Nanobody replacements at the surface of a bacterial DUF3237 protein

The target, a bacterial DUF3237 domain-containing protein, has the sequence: MALGELINEETGTITGVRVLPATAEGANYEVCLRAEGSLRGSNYVTNWTYTQVERKDGTIYGHGDGVCKTECGQTLYLKGAGAAKAVTEDGVVYYKVINHWYTESEKFADLNGAAMAGDYDVNADGTTIAKMWILE

The starting nanobody has the sequence: QVQLVESGGGLVRPGGSLRLSCAASGSLIALYAMGWYRQAPGKQRELVARIVDDDDIDYADSVKGRFTISRDNAKNAVYLQMNSLKPEDTAVYYCNAERLLGRRGDYWGQGTQVTVSS

Computed backbone of the complex, before any changes:
């Protein structure tokens, strides 16, 4: 298995956080993210809602769903999950993530069934950066 | 590292209204539970209102029904609408931010004076 095409790069902001009932693993949050980026030359906006569990040992797990809308009028659905080590001294969360797309768009139909791996960084100020590669 | 600046305090007659604002910078308030506290001379600082989101709001019993807290994450601001003001509401009002995600921390503004004259 290898990294293929760099499929998207994006920046974003955390737009909301809700406190959920704690799990056996630890504190539990619902996080809303609005991100902007480019997908094969088309600008897009993606809105994510994901859970973030902060475990007692400091490790972090998250999973959620996103809806991506491109300037060219296409809609893509995302499912994702990720894990991170403890929040850094500077307050940054460095997720490693796996995402999967689904779309009815003919333009992007080759993404259906593809897996993507990448980085998702959540900065202390609530801004985010992500880079995703198709897995081959 | 969030910085908070309150405004909107002043002198008002009993039964009057004021709207307090708290402008945040240095971090997005989406990451925080936001609140208003008050401190009268010689007294302990006390909670007035706290908001995590529109479905998770707490008020002190003494202000319930008269005060409304709200937040606008897009404008990075929190508000306290104070109606039916009473002399016992006279205090310095402080904006507070409590970090929800990751590292804990409480951050405070410098306060704004509210005076309700009888």
């Amino acid at each position: 298995m290898a990294l293929g095409e760099l499929i998207n790069e994006e920046t974003g902001t955390i737009t909301g956080v809700r406190v959920l009932p704690a799990t056996a693993e630890g504190a539990n949050y619902e996080v809303c993210l609005r991100a902007e980026g480019s997908l094969r030359g088309s600008n897009y906006v993606t809105n994510w809602t994901y859970t973030q569990v902060e475990r007692k040992d400091g490790t972090i797990y998250g999973h959620g769903d996103g809806v991506c809308k491109t300037e060219c009028g296409q809609t893509l659905y995302l499912k994702g999950a990720g894990a991170a080590k403890a929040v850094t001294e500077d307050g940054v969360v460095y997720y490693k993530v796996i995402n999967h797309w689904y779309t009815e768009s003919e333009k992007f139909a080759d993404l259906n069934g593809a897996a993507m791996a990448g980085d998702y960084d959540v900065n202390a100020d609530g801004t985010t950066i992500a880079k995703m590669w198709i897995l081959e | 590292q969030v910085q908070l600046v309150e405004s909107g305090g002043g002198l008002v007659r009993p039964g009057g209204s004021l709207r307090l604002s708290c402008a945040a910078s240095g971090s997005l308030i989406a990451l925080y539970a936001m609140g208003w506290y008050r401190q009268a001379p010689g007294k302990q600082r006390e909670l007035v209102a706290r908001i995590v989101d529109d479905d998770d709001i707490d008020y002190a019993d003494s202000v319930k029904g008269r005060f409304t807290i709200s937040r606008d994450n897009a404008k990075n601001a929190v508000y306290l609408q104070m109606n039916s003001l009473k002399p016992e509401d006279t205090a310095v009002y402080y904006c507070n931010a409590e970090r929800l995600l990751g590292r804990r921390g409480d951050y405070w503004g410098q306060g704004t004076q509210v005076t309700v004259s009888s």

The site consists mainly of target strands, including the stretch from Thr13 to Val19 and residues Tyr29, Val31 and Glu54, together with the loop carrying Ala124 and Asp125. The nanobody's CDR1 loop lies against target Thr13 to Thr15, Asp125 and Gly126, CDR2 lies beside target Arg18, and CDR3 covers target Val17, Tyr29 and Val31. Numbering is sequential along each chain and follows no antibody scheme.

All structures and binding effects described here are computed predictions, not measurements. Every replacement is made in the nanobody, and each design is compared with the parent sequence, meaning the best one so far.

With isoleucine in place of Leu31 in CDR1 and asparagine in place of Leu100 in CDR3, predicted affinity decreases sharply. In the parent sequence, Leu31 rests against target Ile14 and Gly126, while Leu100 covers target Val17 and hydrogen bonds through its backbone to target Tyr29. The design has no reliable modelled position on the target. A polar amide probably suits that valine poorly, but either replacement could be responsible.

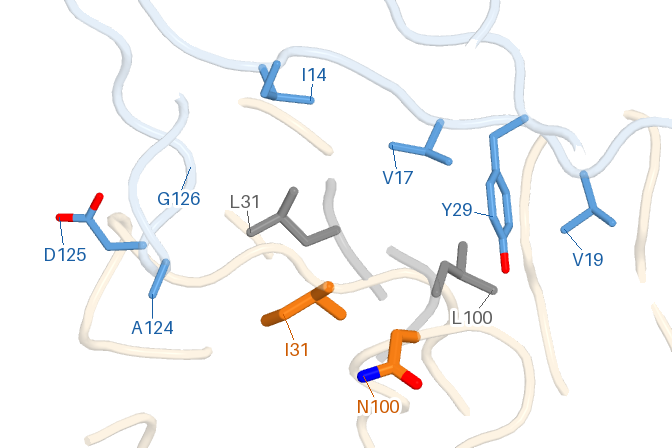
Ile31 and Asn100 are laid onto the parent pose near target Ile14, Val17 and Tyr29, with old side chains gray, new ones orange and target residues blue. In every panel, a dashed line is a polar contact in that particular model; only those that persist from model to model count as bonds in the text.

Serine in place of Ala30 in CDR1, with isoleucine in place of Val52 in CDR2, greatly decreases predicted affinity. Ala30 sits against target Ile14 and Thr15, and Val52 only grazes target Val17 and Val19. The new contacts cannot be assigned with confidence. Added polarity at position 30 and added bulk at position 52 are both plausible causes.

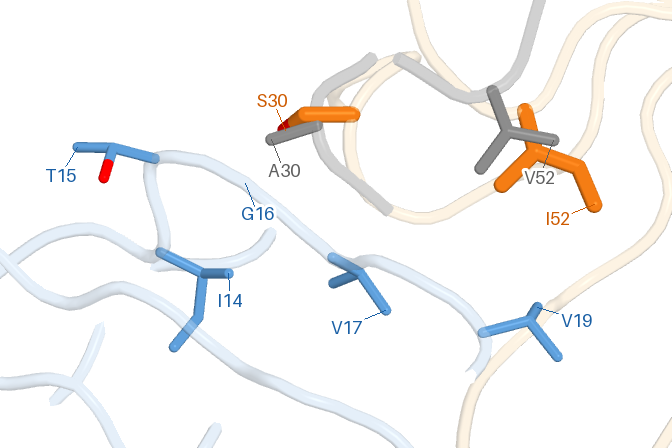
Ser30 and Ile52 are shown with the target stretch from Ile14 to Val17 and with target Val19.

Threonine in place of Ser27 and valine in place of Leu31, both in CDR1, increase predicted affinity. Position 27 stays in marginal contact with target Ala124 and Asp125. The shorter valine keeps target Ile14 but gives up target Gly126, and nanobody Arg99 now rests against target Ala124. The loops may settle more favorably, although neither replacement can be credited alone. Both are carried forward.

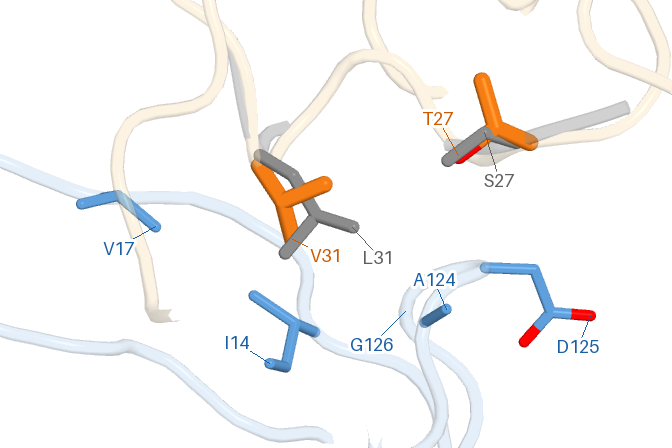
Nanobody Thr27 and Val31 appear with target Ile14, Ala124, Asp125 and Gly126.

Aspartate in place of Gly102 in CDR3 brings a large decrease in predicted affinity. The glycine backbone hydrogen bonds to target Glu54, and the design yields no dependable model of the complex. A likely reason is repulsion between the new carboxylate and that glutamate.

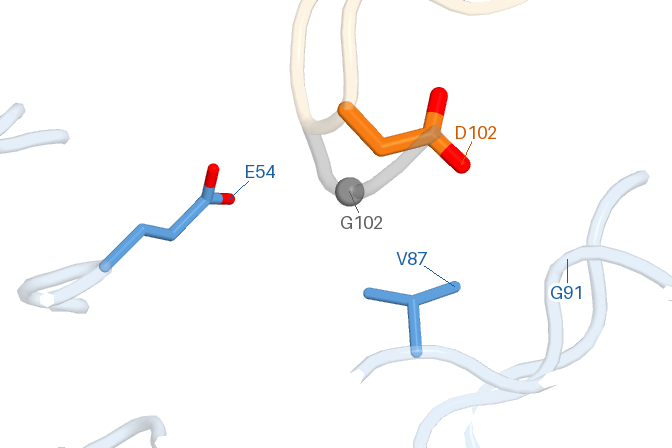
Aspartate in place of Gly102 is shown with target Glu54, Val87 and Gly91.

With glycine in place of Leu101 in CDR3, predicted affinity decreases steeply. The leucine covers a hydrophobic patch formed by target Val17, Tyr29 and Val31. Glycine offers no side chain to bury and makes the loop more flexible, which may explain why the nanobody's placement becomes uncertain.

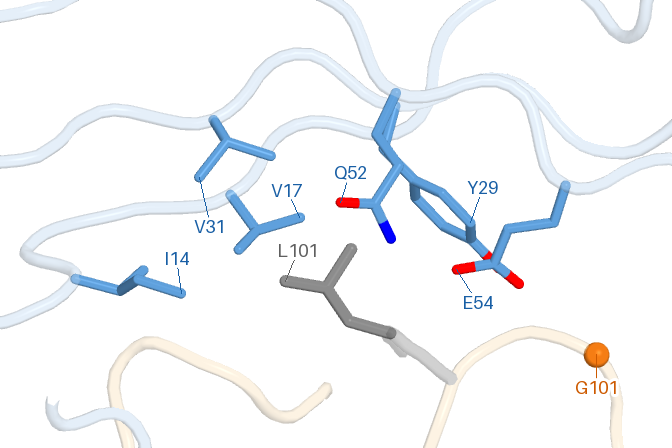
Glycine in place of Leu101 is laid onto the parent pose beside target Val17, Tyr29 and Val31.

A design with alanine in place of Val52 and arginine in place of Leu100 shows a large decrease in predicted affinity. Val52 makes only light contact, whereas Leu100 in this parent lies against target Val17 and Tyr29. No trustworthy bound arrangement emerges. Putting a charge on that nonpolar surface seems the likelier cause, though the alanine may contribute.

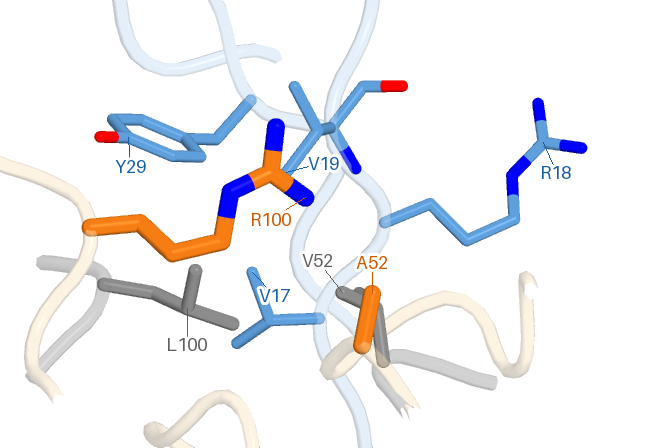
Ala52 and Arg100 are overlaid on the parent pose with target Val17, Arg18, Val19 and Tyr29.

Asparagine in place of Asp56 in CDR2, together with leucine in place of Gly102, decreases predicted affinity. Position 56 brushes target Val19 before and after. Leu102 reaches target Val93, and nanobody Asp53 gains a hydrogen bond to the backbone of target Val19. However, CDR3 loses its hydrogen bonds from position 102 to target Glu54 and from Arg103 to the backbone of target Glu89, as well as the packing of Leu100 against target Tyr29 and Leu101 against target Val31. This pattern suggests that the bulky leucine displaces the loop.

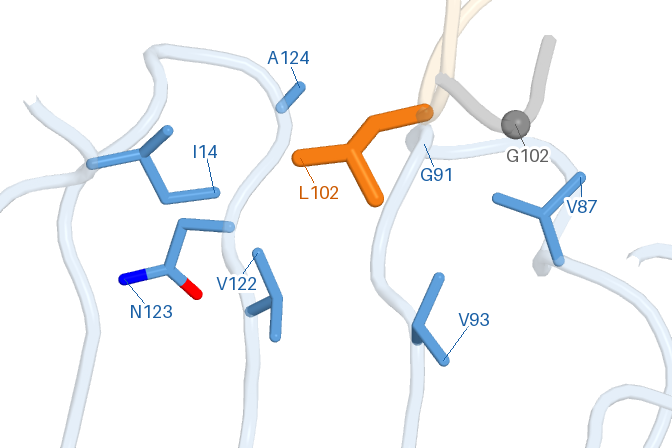
Leucine in place of Gly102 is drawn with target Val87, Gly91, Val93 and Ala124.

With serine in place of Asp53 in CDR2, predicted affinity increases. The aspartate lies against target Arg18, while the serine only skims target Val17 and Arg18. These contacts do not explain the gain, since an acid beside an arginine would ordinarily seem favorable. Ser53 joins the parent sequence.

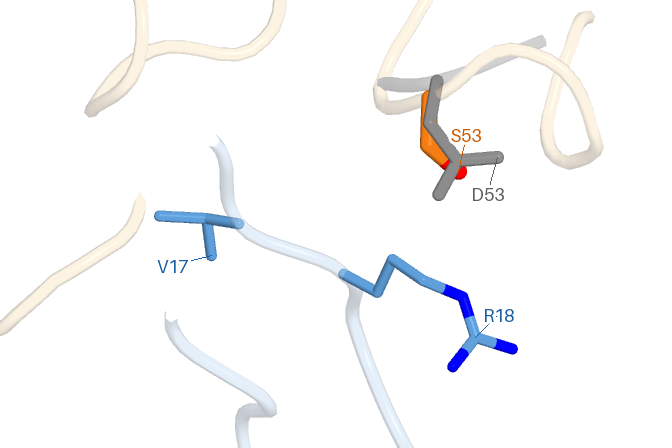
Serine in place of Asp53 appears beside target Val17 and Arg18.

Asparagine in place of Asp55 in CDR2 decreases predicted affinity. In the parent sequence, Asp55 forms a salt bridge with target Arg18, and the neutral amide retains only faint contact with it. Because the two side chains are similar in size, the lost charge is the probable cause.

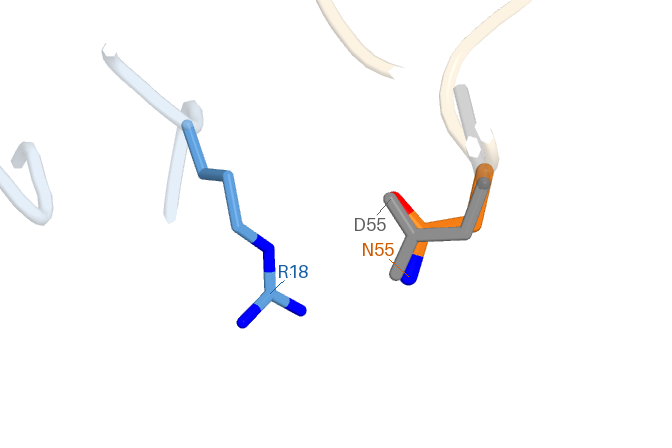
Asparagine in place of Asp55 is shown with target Arg18.

For leucine in place of Thr27 and glutamine in place of Leu28 in CDR1, the result is a sharp decrease in predicted affinity. Thr27 is peripheral in this parent, but Leu28 lies across target Thr13, Asp125 and Gly126 and shares a backbone-to-backbone hydrogen bond with that aspartate. The design cannot be placed reliably, and either replacement might disturb this close approach.

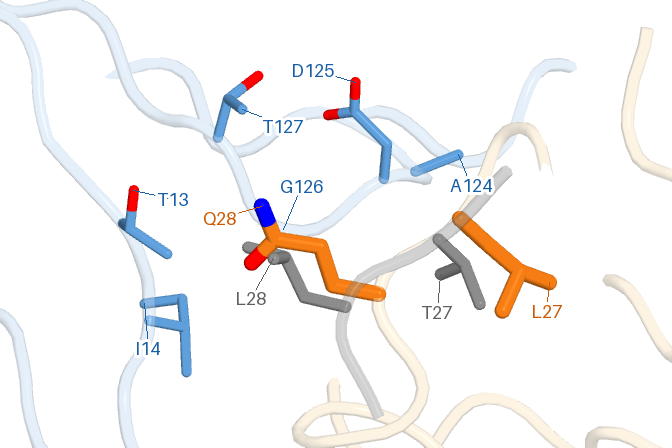
Leu27 and Gln28 are drawn with target Thr13, Ala124, Asp125 and Gly126.

Tyrosine in place of Arg99 and proline in place of Leu100, both in CDR3, greatly decrease predicted affinity. Arg99 rests on target Ala124 and hydrogen bonds to its backbone, while Leu100 contacts target Val17 and Tyr29 and bonds to the latter through its own backbone. The new complex is too uncertain to interpret. Proline lacks a backbone NH and tyrosine cannot mimic arginine's bonding geometry, so either could break an anchor.

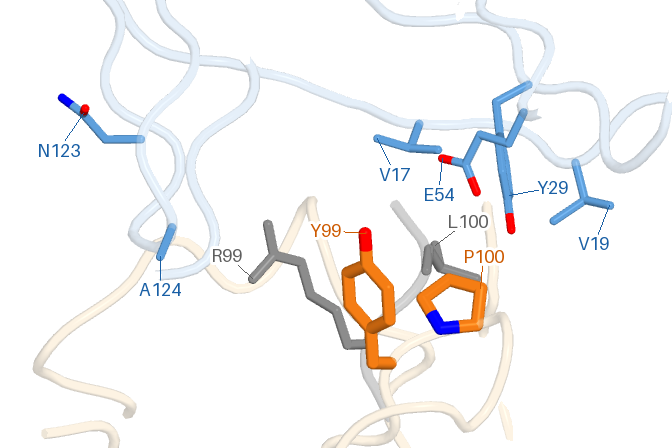
Tyr99 and Pro100 are laid onto the parent pose near target Val17, Tyr29 and Ala124.

With threonine in place of Leu28 and isoleucine in place of Leu101, predicted affinity increases. Thr28 keeps target Thr13, Gly126 and the backbone bond to target Asp125, although it no longer packs against that aspartate. Ile101 keeps target Val17 and Tyr29 but loses target Val31, and nanobody Leu100 loses its packing against Tyr29. In exchange, nanobody Thr27 gains a hydrogen bond to the backbone of target Asp125, and nanobody Arg103 meets target Gly91. These gains may outweigh the losses, but the share of each replacement is unknown. Both are retained.

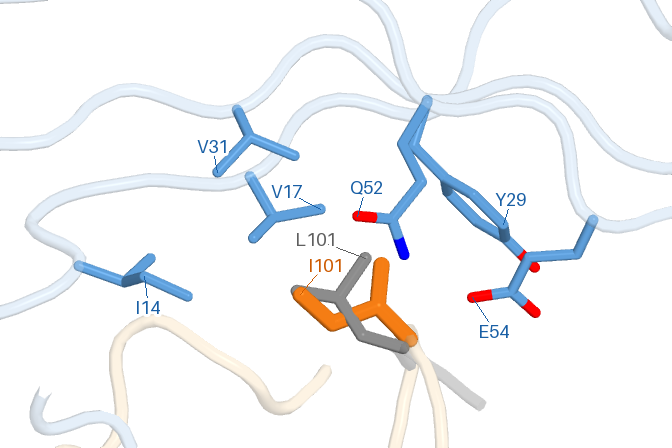
Isoleucine in place of Leu101 is shown with target Ile14, Val17, Tyr29 and Val31.

Leucine in place of Thr27, with glutamine in place of Arg103 in CDR3, produces a large decrease in predicted affinity. The parent's Thr27 lies against target Asp125 and bonds to its backbone, and Arg103 rests on target Gly91. No convincing placement is found. Leucine lacks threonine's hydroxyl, which offers one explanation, but the effect of the glutamine cannot be separated from it.

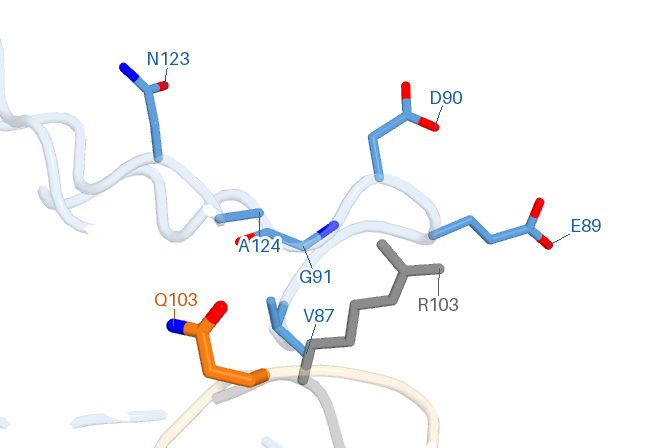
Glutamine in place of Arg103 appears with target Val87, Glu89, Gly91 and Ala124.

Proline in place of Arg103 increases predicted affinity. The proline keeps the contact with target Gly91 and adds target Val87 and Ala124. Nanobody Ile101 also reaches target Val31, although Gly102 loses its backbone bond to target Glu54. The compact ring appears to suit this nonpolar surface and may stiffen CDR3 in a useful shape. This design becomes the parent sequence.

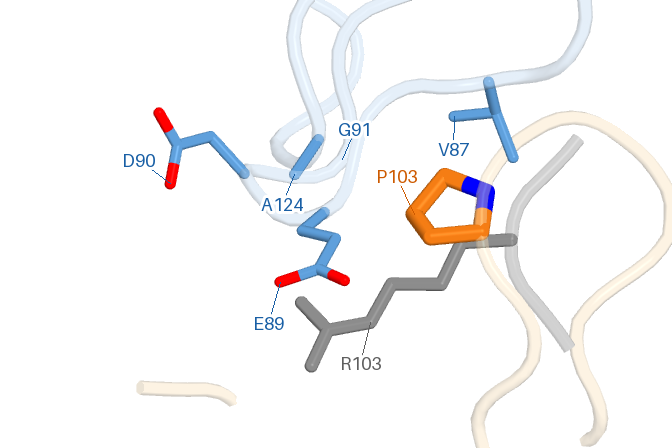
Proline in place of Arg103 is drawn with target Val87, Glu89, Gly91 and Ala124.

With valine in place of Thr27, predicted affinity decreases sharply. Valine still lies against target Asp125, but the hydrogen bond to its backbone disappears. Elsewhere in the nanobody, Ile101 loses target Val31 and Pro103 loses target Ala124, against which Arg99 now settles. Valine has nearly the shape of threonine, so the comparison points to the hydroxyl as an anchor that helps seat the wider interface.

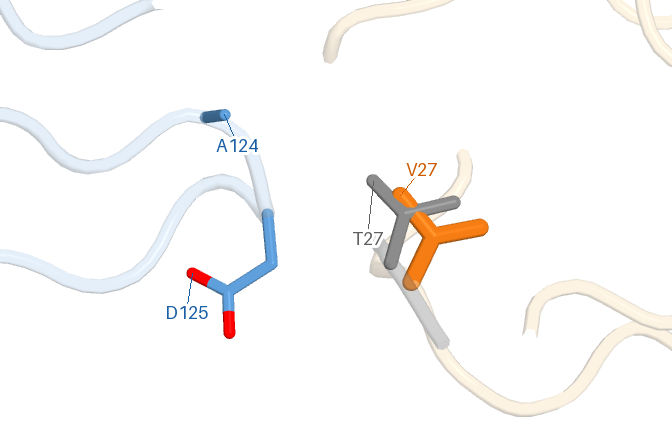
Valine in place of Thr27 is shown beside target Ala124 and Asp125.

Aspartate in place of Ile101 greatly decreases predicted affinity. The isoleucine covers target Val17, Tyr29 and Val31, and without it the modelled complex is unreliable. Burying a carboxylate on a hydrophobic patch is probably costly. Together with the glycine result, this argues for a substantial nonpolar side chain here.

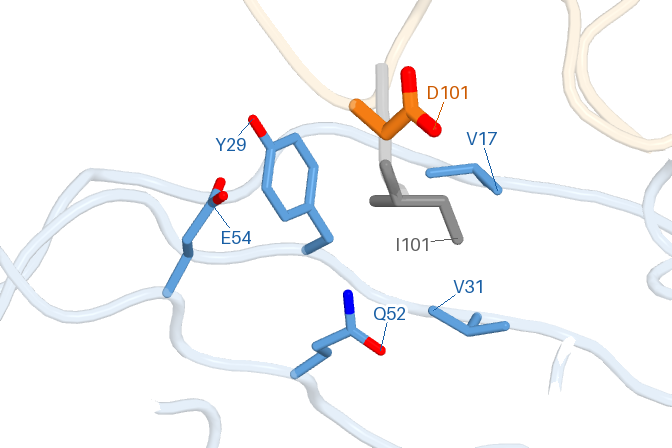
Aspartate in place of Ile101 appears with target Val17, Tyr29, Val31, Gln52 and Glu54.

Glutamate in place of Gly102 gives a steep decrease in predicted affinity. The glycine in this parent only grazes target Glu54, Val87 and Val93, and the design has no well-defined bound position. Both acids fare worse against their parents than the design containing Leu102 does, which suggests that repulsion from target Glu54 adds to a shortage of room.

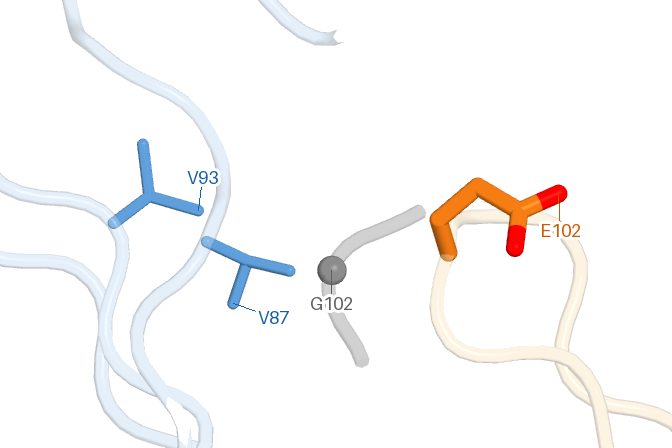
Glutamate in place of Gly102 is overlaid on the parent pose with target Val87 and Val93.

The best design overall is the one that introduces Pro103, and it also carries Thr27, Thr28, Val31, Ser53 and Ile101. Its predicted affinity is far higher than that of the starting nanobody, and its interface is modelled with confidence.

Its sequence is: QVQLVESGGGLVRPGGSLRLSCAASGTTIAVYAMGWYRQAPGKQRELVARIVSDDDIDYADSVKGRFTISRDNAKNAVYLQMNSLKPEDTAVYYCNAERLIGPRGDYWGQGTQVTVSS

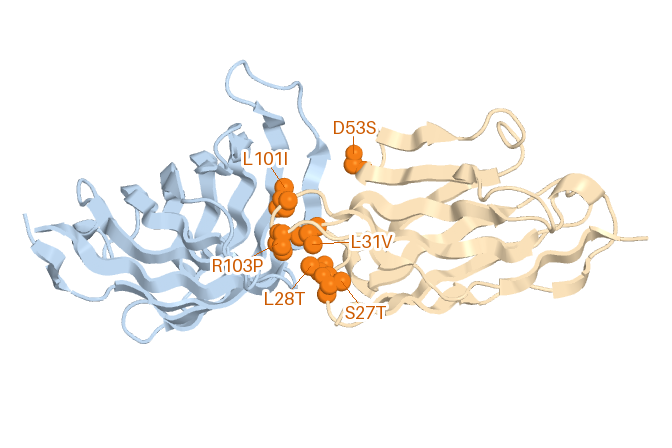
The whole final complex is shown with the target pale blue, the nanobody pale orange and the side chains that differ from the start as orange spheres.

The predictions favor a binder whose CDR3 covers the target's nonpolar surface. Leu100 and Ile101 occupy the patch of target Val17, Tyr29 and Val31, Gly102 adds neither bulk nor charge near target Glu54, and Pro103 fits against target Val87, Gly91 and Ala124. In CDR1, they favor compact side chains: a threonine at 27 that bonds to the backbone of target Asp125, with Thr28, Ala30 and Val31 along target Thr13 to Thr15. In CDR2, they favor an acid at 55 to pair with target Arg18, and serine over aspartate at 53. Nanobody Arg99 and framework Asn73 bond to the target backbone at Ala124 and Thr15, respectively, although neither is tested alone.

The predictions disfavor losing the hydroxyl at binder position 27 or the charge at 55, placing glycine or aspartate at 101, and placing an acid at 102. Polar, charged or proline residues at 100 also look unfavorable, though that evidence comes only from paired replacements.